The patch of target under this binder consisted of a helix, a neighboring beta strand and the loop between them. The helix offered a mix of greasy and polar side chains, while the strand offered an edge of backbone available for hydrogen bonding. The target was an Lrp/AsnC family transcriptional regulator from a Nitrososphaeria archaeon, possibly just one domain of it, and the binder was a nanobody. All structures and changes in binding described here came from computer prediction, with nothing measured at the bench.

Target sequence: MTVYAYILLRCRMGKLKDVISEVQKIENVKAAYPVTGRFDAVIEVEAEDIKKLSSLVIERIQVIEGVERTETLLSLG

Starting nanobody: DVQLVESGGGLVQPGGSLRLSCAASGDIFHIYLTGWYRQAPGKQRELVATIDSYGGTKYADSVKGRFTISRDNAKNTVYLQMNSLRPEDTAVYYCNAQEYEGEIMLFGYWGQGTLVTVSS

Predicted complex (target, then binder):
């Protein structure tokens, strides 16, 4: 069952454009929005299941140079 | 918020040793998977070692037998003992913590990094 989530990113100063560019290369990423506030970007993602969602964040998103913090908001519907 | 601070990096000759420390601002060991990653210039950040809440460890093949991860719950600190260092180990080393709820990784945190230079 496909799961949808919003990944909140906090980025190092000066890295937001590069991080946005890198996340948009990821097949599971539906959209990437720079935002104001406590986070620097909101990333819309989909995955086959919750386990694959966590793997996507850990292996593809969290490791991008400039990402300091991630928070996962699982969509409930 | 959890904050992670790495220390212990420096310049060392090949074959030498260093011990890295990652001090946390909160108790991270009973609910977090913690570990060390490294990033060499021009390369992607790669996993080095992890330690889970039960003390289970995992190592990258490139460091097995040379590096040891451990933790001290009383000091809220995770250590990476690095022996038999090689020039290829030169990188910025980052401490990472990941909080799970079931299979969902809810939060991911990085430290600011500590530079290790192994000069031949």
């Amino acid at each position: 069952m496909t799961v949808y989530a919003y990944i909140l990113l906090r980025c190092r100063m000066g890295k937001l454009k590069d991080v946005i560019s890198e996340v948009q290369k990821i097949e599971n990423v539906k959209a990437a929005y720079p935002v104001t506030g406590r986070f620097d970007a909101v990333i819309e993602v989909e995955a086959e299941d919750i386990k694959k969602l966590s793997s996507l964040v850990i292996e593809r998103i969290q490791v991008i140079e400039g990402v300091e913090r991630t928070e996962t908001l699982l969509s409930l519907g | 918020d959890v904050q992670l601070v790495e220390s212990g990096g420096g310049l060392v000759q090949p074959g030498g040793s260093l011990r890295l420390s990652c001090a946390a601002s909160g108790d991270i060991f009973h609910i977090y998977l913690t570990g060390w990653y490294r990033q060499a210039p021009g390369k992607q950040r790669e996993l080095v070692a992890t330690i889970d809440s039960y003390g289970g460890t995992k190592y990258a093949d490139s460091v097995k037998g040379r590096f040891t991860i451990s933790r001290d719950n009383a000091k809220n600190t995770v250590y990476l003992q690095m022996n038999s260092l090689r020039p290829e180990d030169t990188a910025v080393y980052y401490c990472n913590a990941q909080e799970y709820e079931g299979e969902i990784m809810l939060f991911g945190y990085w430290g600011q990094g500590t530079l290790v230079t192994v000069s031949s």

Residues are numbered sequentially along each chain, without an antibody numbering scheme. In the starting model, the nanobody's CDR3 loop and the framework residue Trp110 lay along the target's strand, pairing backbone to backbone at Thr72, Thr70 and Glu68. Other CDR3 residues reached the target's helix between Ile50 and Ile58. Each variant was compared with the parent sequence, meaning the best design up to that point.

The first variant combined four CDR3 mutations: Q98L, F107Y, G108A and Y109L. The binder's Gln98 had rested on the target's Ile58, Phe107 on Glu71 and Tyr109 on Arg69, while Gly108 had hydrogen-bonded to Thr70 through its backbone. Computed binding went down sharply, and no reliable pose emerged. Three of the mutations sat along the paired strand and may have disturbed it, but none could be blamed individually.

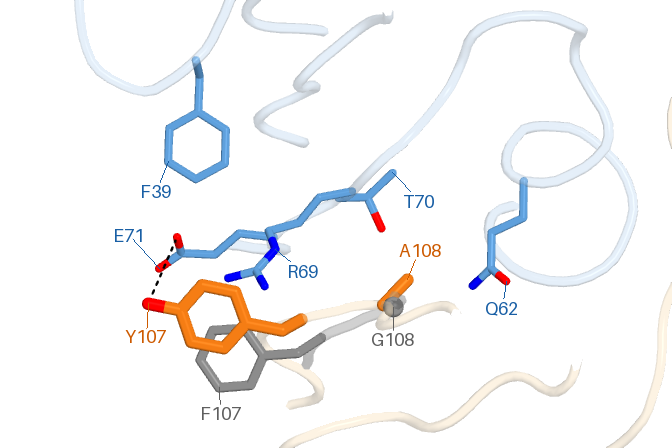
G108A and F107Y near the target's Gln62, Arg69, Thr70 and Glu71, with old side chains in gray, new ones in orange and target residues in blue. Here and below, any dashes link polar atoms that lie close in one sampled model; a bond that most other predictions lack is treated as absent in the text.

Another CDR3 set brought together E103L, L106A, G108A and Y109M. Glu103, Leu106 and Gly108 had made backbone hydrogen bonds to the target's Ser54, Thr72 and Thr70, respectively, and Tyr109 had lain against Arg69. This variant ranked lower, and its position on the target was uncertain. It shared G108A and the loss of Tyr109 with the previous one, although neither change was isolated.

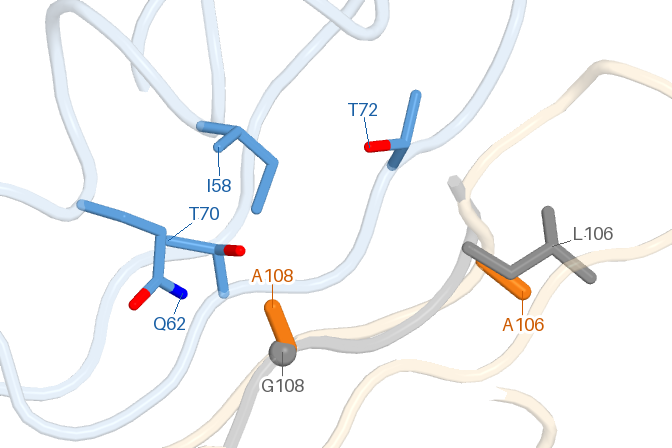
G108A and L106A, shown with the target's Ile58, Gln62, Thr70 and Thr72.

F107G, on its own, removed the CDR3 aromatic ring that had leaned on the target's Glu71. The mutation was computed to be unfavorable, leaving no dependable model of the complex. Glycine offers no side chain to pack and makes a backbone more flexible, so it could have cost both that contact and some order in the paired strand.

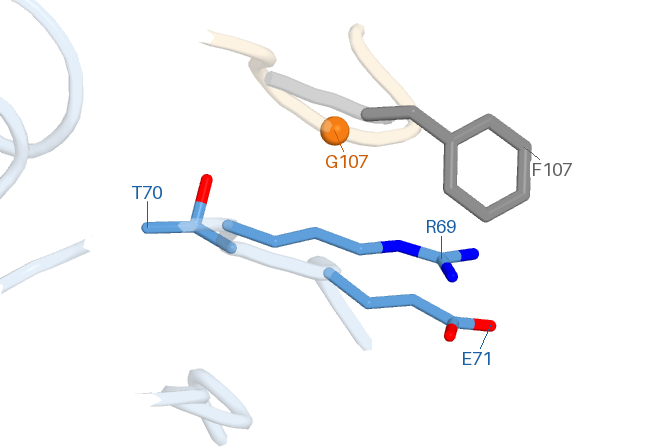
F107G beside the target's Arg69, Thr70 and Glu71.

One position earlier, L106F put an aromatic ring in place of a leucine whose backbone had paired with the target's Thr72. The modelled interface deteriorated badly, to the point that the binder could not be placed with confidence. Phenylalanine can make the same backbone bond, so that contact did not explain the result. The larger ring may have suited the loop's shape poorly.

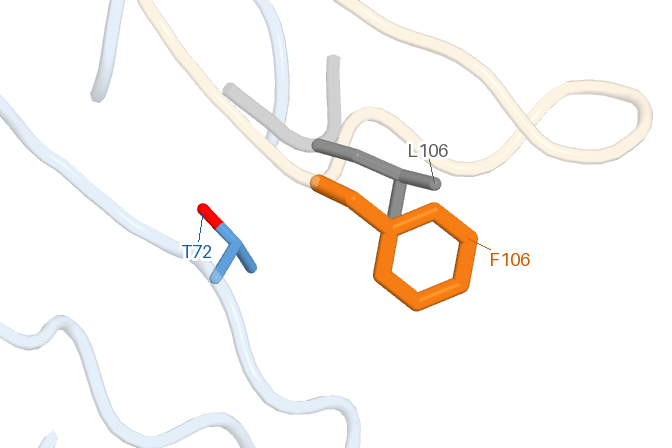
L106F next to the target's Thr72.

I104H replaced the CDR3 isoleucine that had packed against Ile50 in the target's helix. It was expected to reduce affinity greatly, and the prediction did not settle on a pose. Histidine is flat and fairly polar, which probably made it a poor partner for a hydrocarbon side chain.

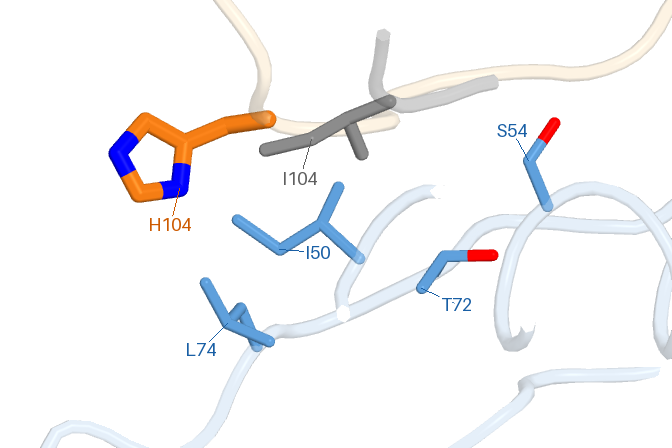
I104H among the target's Ile50, Ser54, Thr72 and Leu74.

With E103S, a long acidic side chain became a short neutral one at a position whose backbone had bonded to the target's Ser54. Computed binding went down, and the docking became unreliable. Serine could still supply the backbone bond, so a more plausible cause was the loss of negative charge near the target's Lys51.

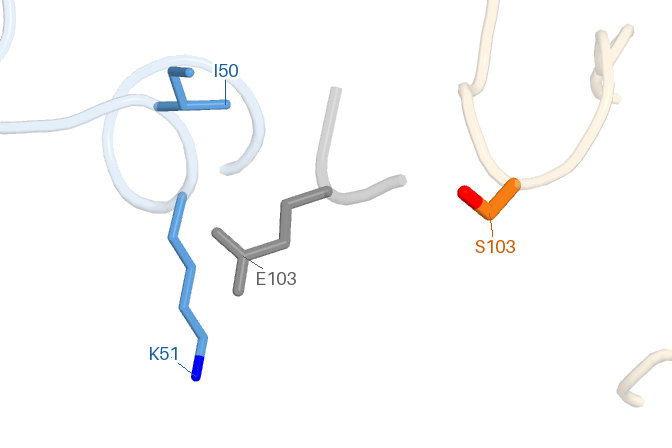
E103S, with the variant laid onto the earlier design's pose near the target's Ile50 and Lys51.

I104L returned to the isoleucine resting on the target's Ile50 and exchanged it for its isomer, leucine. The modelled interface improved substantially, and this variant became the parent sequence. Leu104 kept the Ile50 contact and also reached the target's Leu74, while the binder's Glu103 now packed against Lys51. Leucine branches one carbon farther from the backbone, which seemed to let it span the gap between helix and strand.

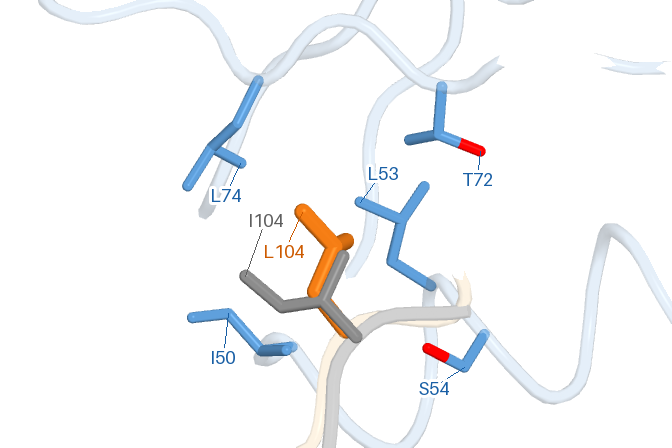
I104L with the target's Ile50, Leu53, Ser54, Thr72 and Leu74.

The next variant carried Q98N, Y100F, E103D and M105L, all in CDR3. Gln98 had packed on the target's Ile58, which Tyr100 only grazed, and Glu103 had contacted Lys51 and Ser54. Met105 had covered Ser54, Val57 and Ile58, with backbone hydrogen bonds to Ser54 and Thr72. Together, the mutations were expected to enhance affinity considerably, and all four passed into the new parent sequence.

Asn98 stayed on Ile58 and added a hydrogen bond to the target's Gln62, and Phe100 packed more fully on Ile58. Asp103 and Leu105 kept their predecessors' contacts. The new bond and better cover of a hydrophobic residue were plausible contributors, but the credit belonged to the set as a whole.

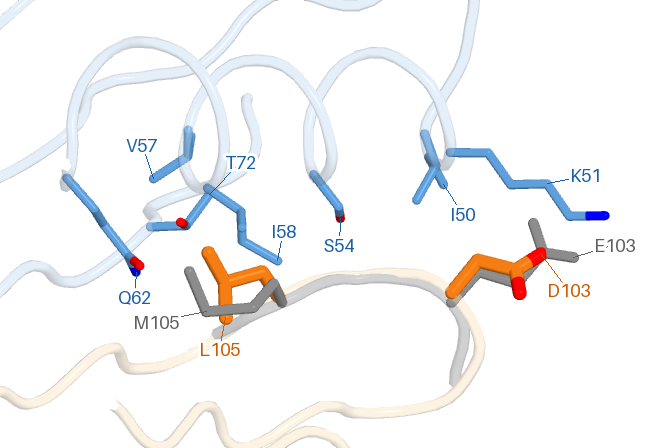
M105L and E103D, with target residues including Lys51, Ser54, Val57, Ile58 and Thr72.

Over in CDR1, L33V shortened a leucine that had only brushed the target's Ile58. The variant ranked lower than the parent sequence. Val33 made no consistent contact with the target, and the binder's Asn96 lost a hydrogen bond to Gln62. Leu33 may therefore have mattered mostly by supporting nearby CDR3 residues.

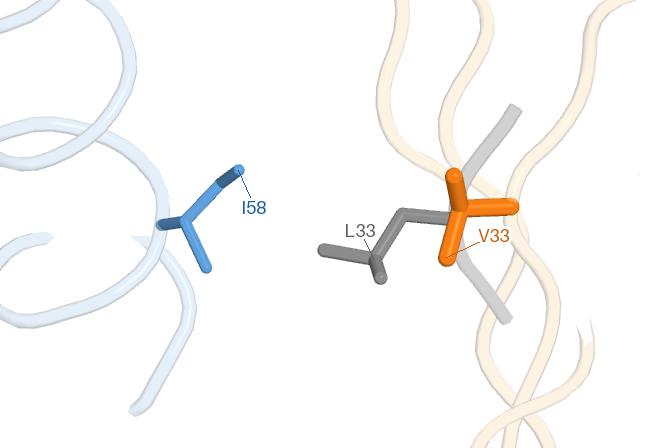
L33V near the target's Ile58.

G108Q added a side chain at the glycine whose backbone had paired with the target's Thr70. Computed binding fell steeply. Gln108 kept the pairing, made further hydrogen bonds to Thr70 and packed on Gln62, but the binder's Asn98 came away from Ile58. The added bulk probably crowded the space between strand and helix, a reminder that extra contacts need not mean a better fit.

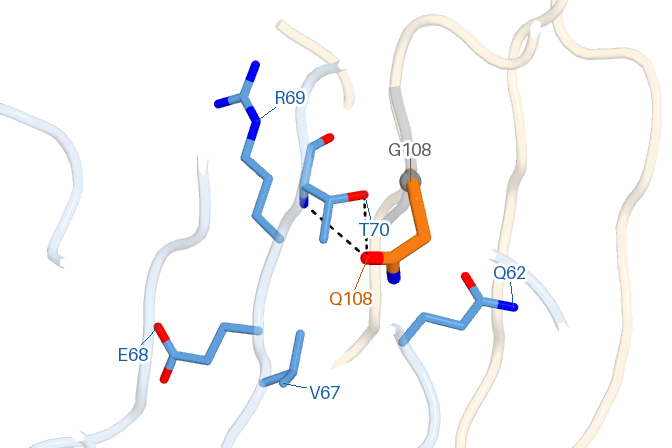
G108Q amid the target's Gln62, Val67, Glu68, Arg69 and Thr70.

L106D introduced a negative charge at the leucine paired with the target's Thr72. This was computed to be strongly unfavorable, and no trustworthy pose was found. Repulsion from the target's nearby Glu71 was one possibility, and aspartate also tends to fit beta strands poorly. Since uncharged phenylalanine had fared badly here too, leucine's particular size and shape probably mattered.

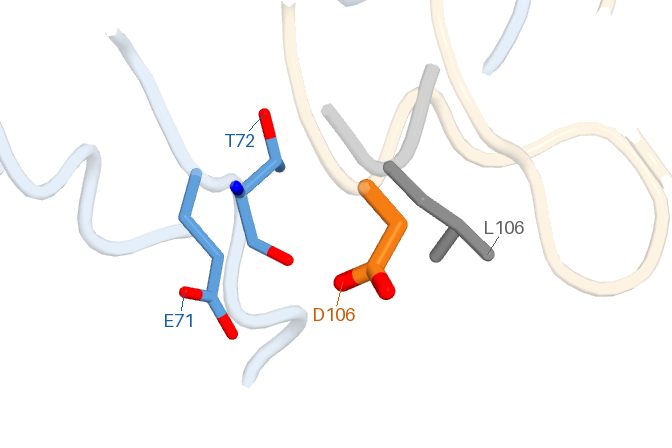
L106D alongside the target's Glu71 and Thr72.

L33Y, D103E, L105R and G108H were then made together. Leu33 had sat at the edge of the target's Ile58, Asp103 against Lys51 and Ser54, Leu105 across Ser54, Val57 and Ile58, and Gly108 opposite Thr70. The variant ranked far lower and lacked a credible binding pose. A charged arginine on a hydrophobic patch and a ring at position 108 were both reasonable suspects, though their effects could not be separated.

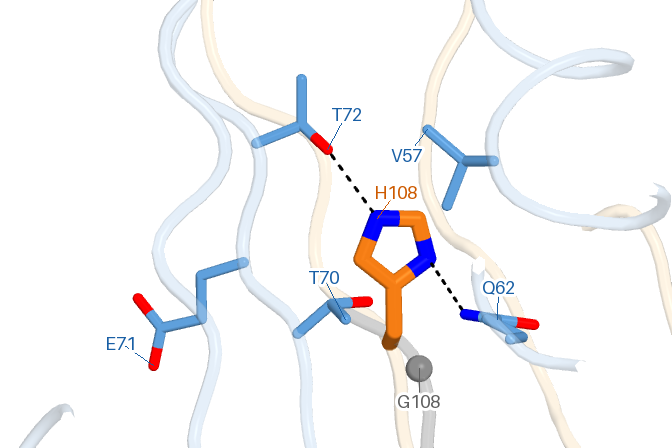
G108H with the target's Val57, Gln62, Thr70, Glu71 and Thr72.

D103T swapped in a neutral, branched residue for the aspartate that had packed on the target's Lys51 and bonded through its backbone to Ser54. The modelled interface deteriorated. Thr103 kept both contacts, and the binder's Gln39 gained packing on Glu65, but Asn96 lost its bond to Gln62 and Asn98 its contact with Ile58. As with serine, removing the acid near Lys51 may have been the cost, although no salt bridge had been seen there.

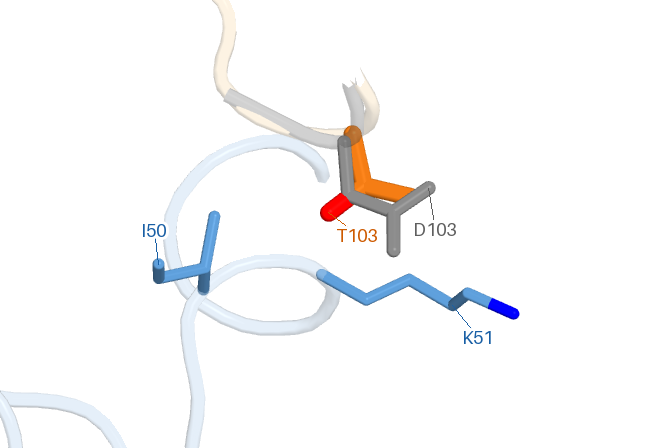
D103T close to the target's Ile50 and Lys51.

L104G stripped away the side chain that had bridged the target's Ile50 and Leu74. Computed binding went down by a wide margin. Gly104 had no lasting contact with the target, presumably leaving that hydrophobic spot uncovered. Along with the histidine result, this suggested that the position needed a sizeable aliphatic group.

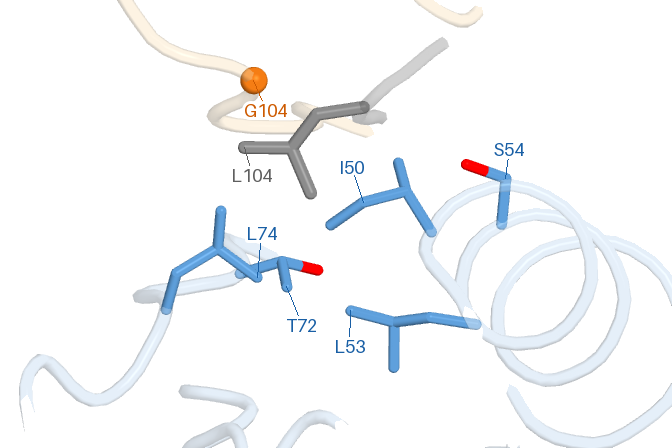
L104G facing the target's Ile50, Leu53, Ser54, Thr72 and Leu74.

F100I, D103E, L105N and Y109N formed another CDR3 combination. Phe100 and Leu105 had both packed on the target's Ile58, with Leu105 also covering Ser54 and Val57. Asp103 had met Lys51 and Ser54, and Tyr109 had rested on Arg69. The set was expected to reduce affinity markedly, and the binder's placement was left unresolved. Losing two aromatic rings and making position 105 polar could have removed much of the packing, but no single cause was established.

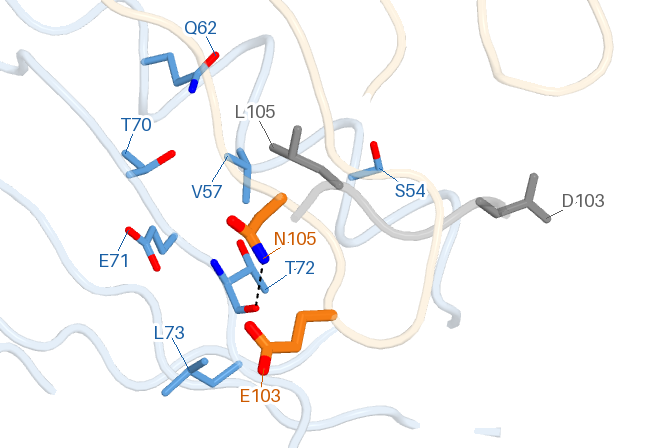
L105N and D103E, with target residues including Ser54, Val57, Gln62 and Thr72.

N98F placed a large hydrophobic ring where asparagine had touched the target's Ile58 and hydrogen-bonded to Gln62. The mutation was computed to be unfavorable. Phe98 packed against both residues but could not make the hydrogen bond, and the added packing apparently did not compensate.

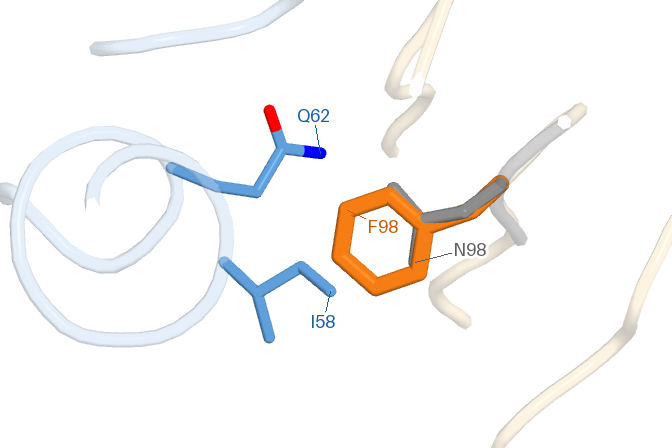
N98F against the target's Ile58 and Gln62.

N98I put a branched aliphatic residue in place of the same asparagine, with its contacts to Ile58 and Gln62. This variant ranked much lower. Ile98 retained only the Ile58 contact, while the binder's Phe100 lost Ile58 and Leu104 lost Leu74. In the framework, Gln39 gained packing on the target's Glu65 and Arg45 a hydrogen bond to the backbone of Val67. The binder seemed to have shifted, adding weakened hydrophobic packing to the loss of the Gln62 bond.

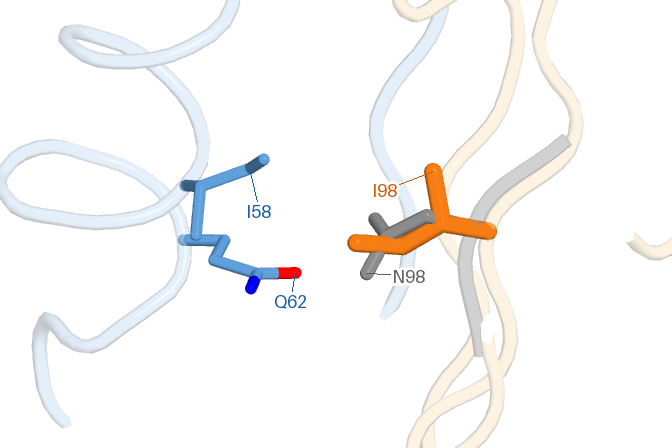
N98I beside the target's Ile58 and Gln62.

The best design overall carried Q98N, Y100F, E103D, I104L and M105L, all conservative CDR3 mutations. It ranked far higher than the starting nanobody, and its interface was predicted with confidence.

Final nanobody: DVQLVESGGGLVQPGGSLRLSCAASGDIFHIYLTGWYRQAPGKQRELVATIDSYGGTKYADSVKGRFTISRDNAKNTVYLQMNSLRPEDTAVYYCNANEFEGDLLLFGYWGQGTLVTVSS

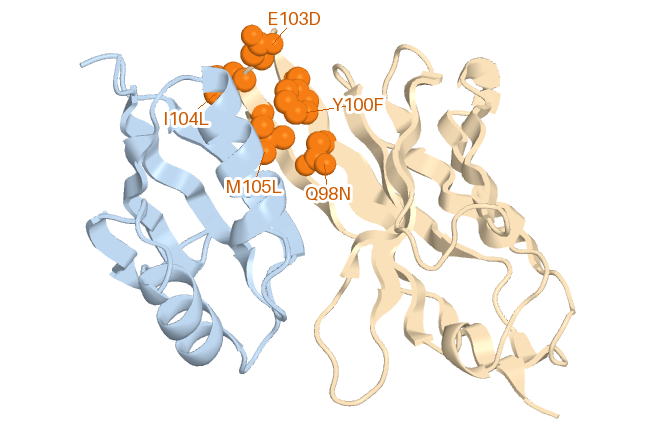
The whole final complex, with the target in pale blue, the binder in pale orange and side chains that differ from the start as orange spheres.

Along the target's strand, the predictions favored backbone pairing through the binder's Leu106, Gly108 and Trp110. They preferred leucine to an aromatic or acidic residue at 106, a ring to glycine at 107, and no side chain at 108. Tyr109 stayed against the target's Arg69, though it was never changed alone.

On the helix side, the clearest preference was for leucine at binder position 104, spanning the target's Ile50 and Leu74. Leu105 and Phe100 provided hydrophobic cover around Val57 and Ile58, with the caveat that they arrived as part of a group. The predictions also favored an acidic residue at 103 near Lys51, a small amide at 98 able to bond with Gln62, and leucine over valine at 33. They argued against polar or missing side chains on the hydrophobic patch, added bulk at 108, and trading the Gln62 hydrogen bond for more grease.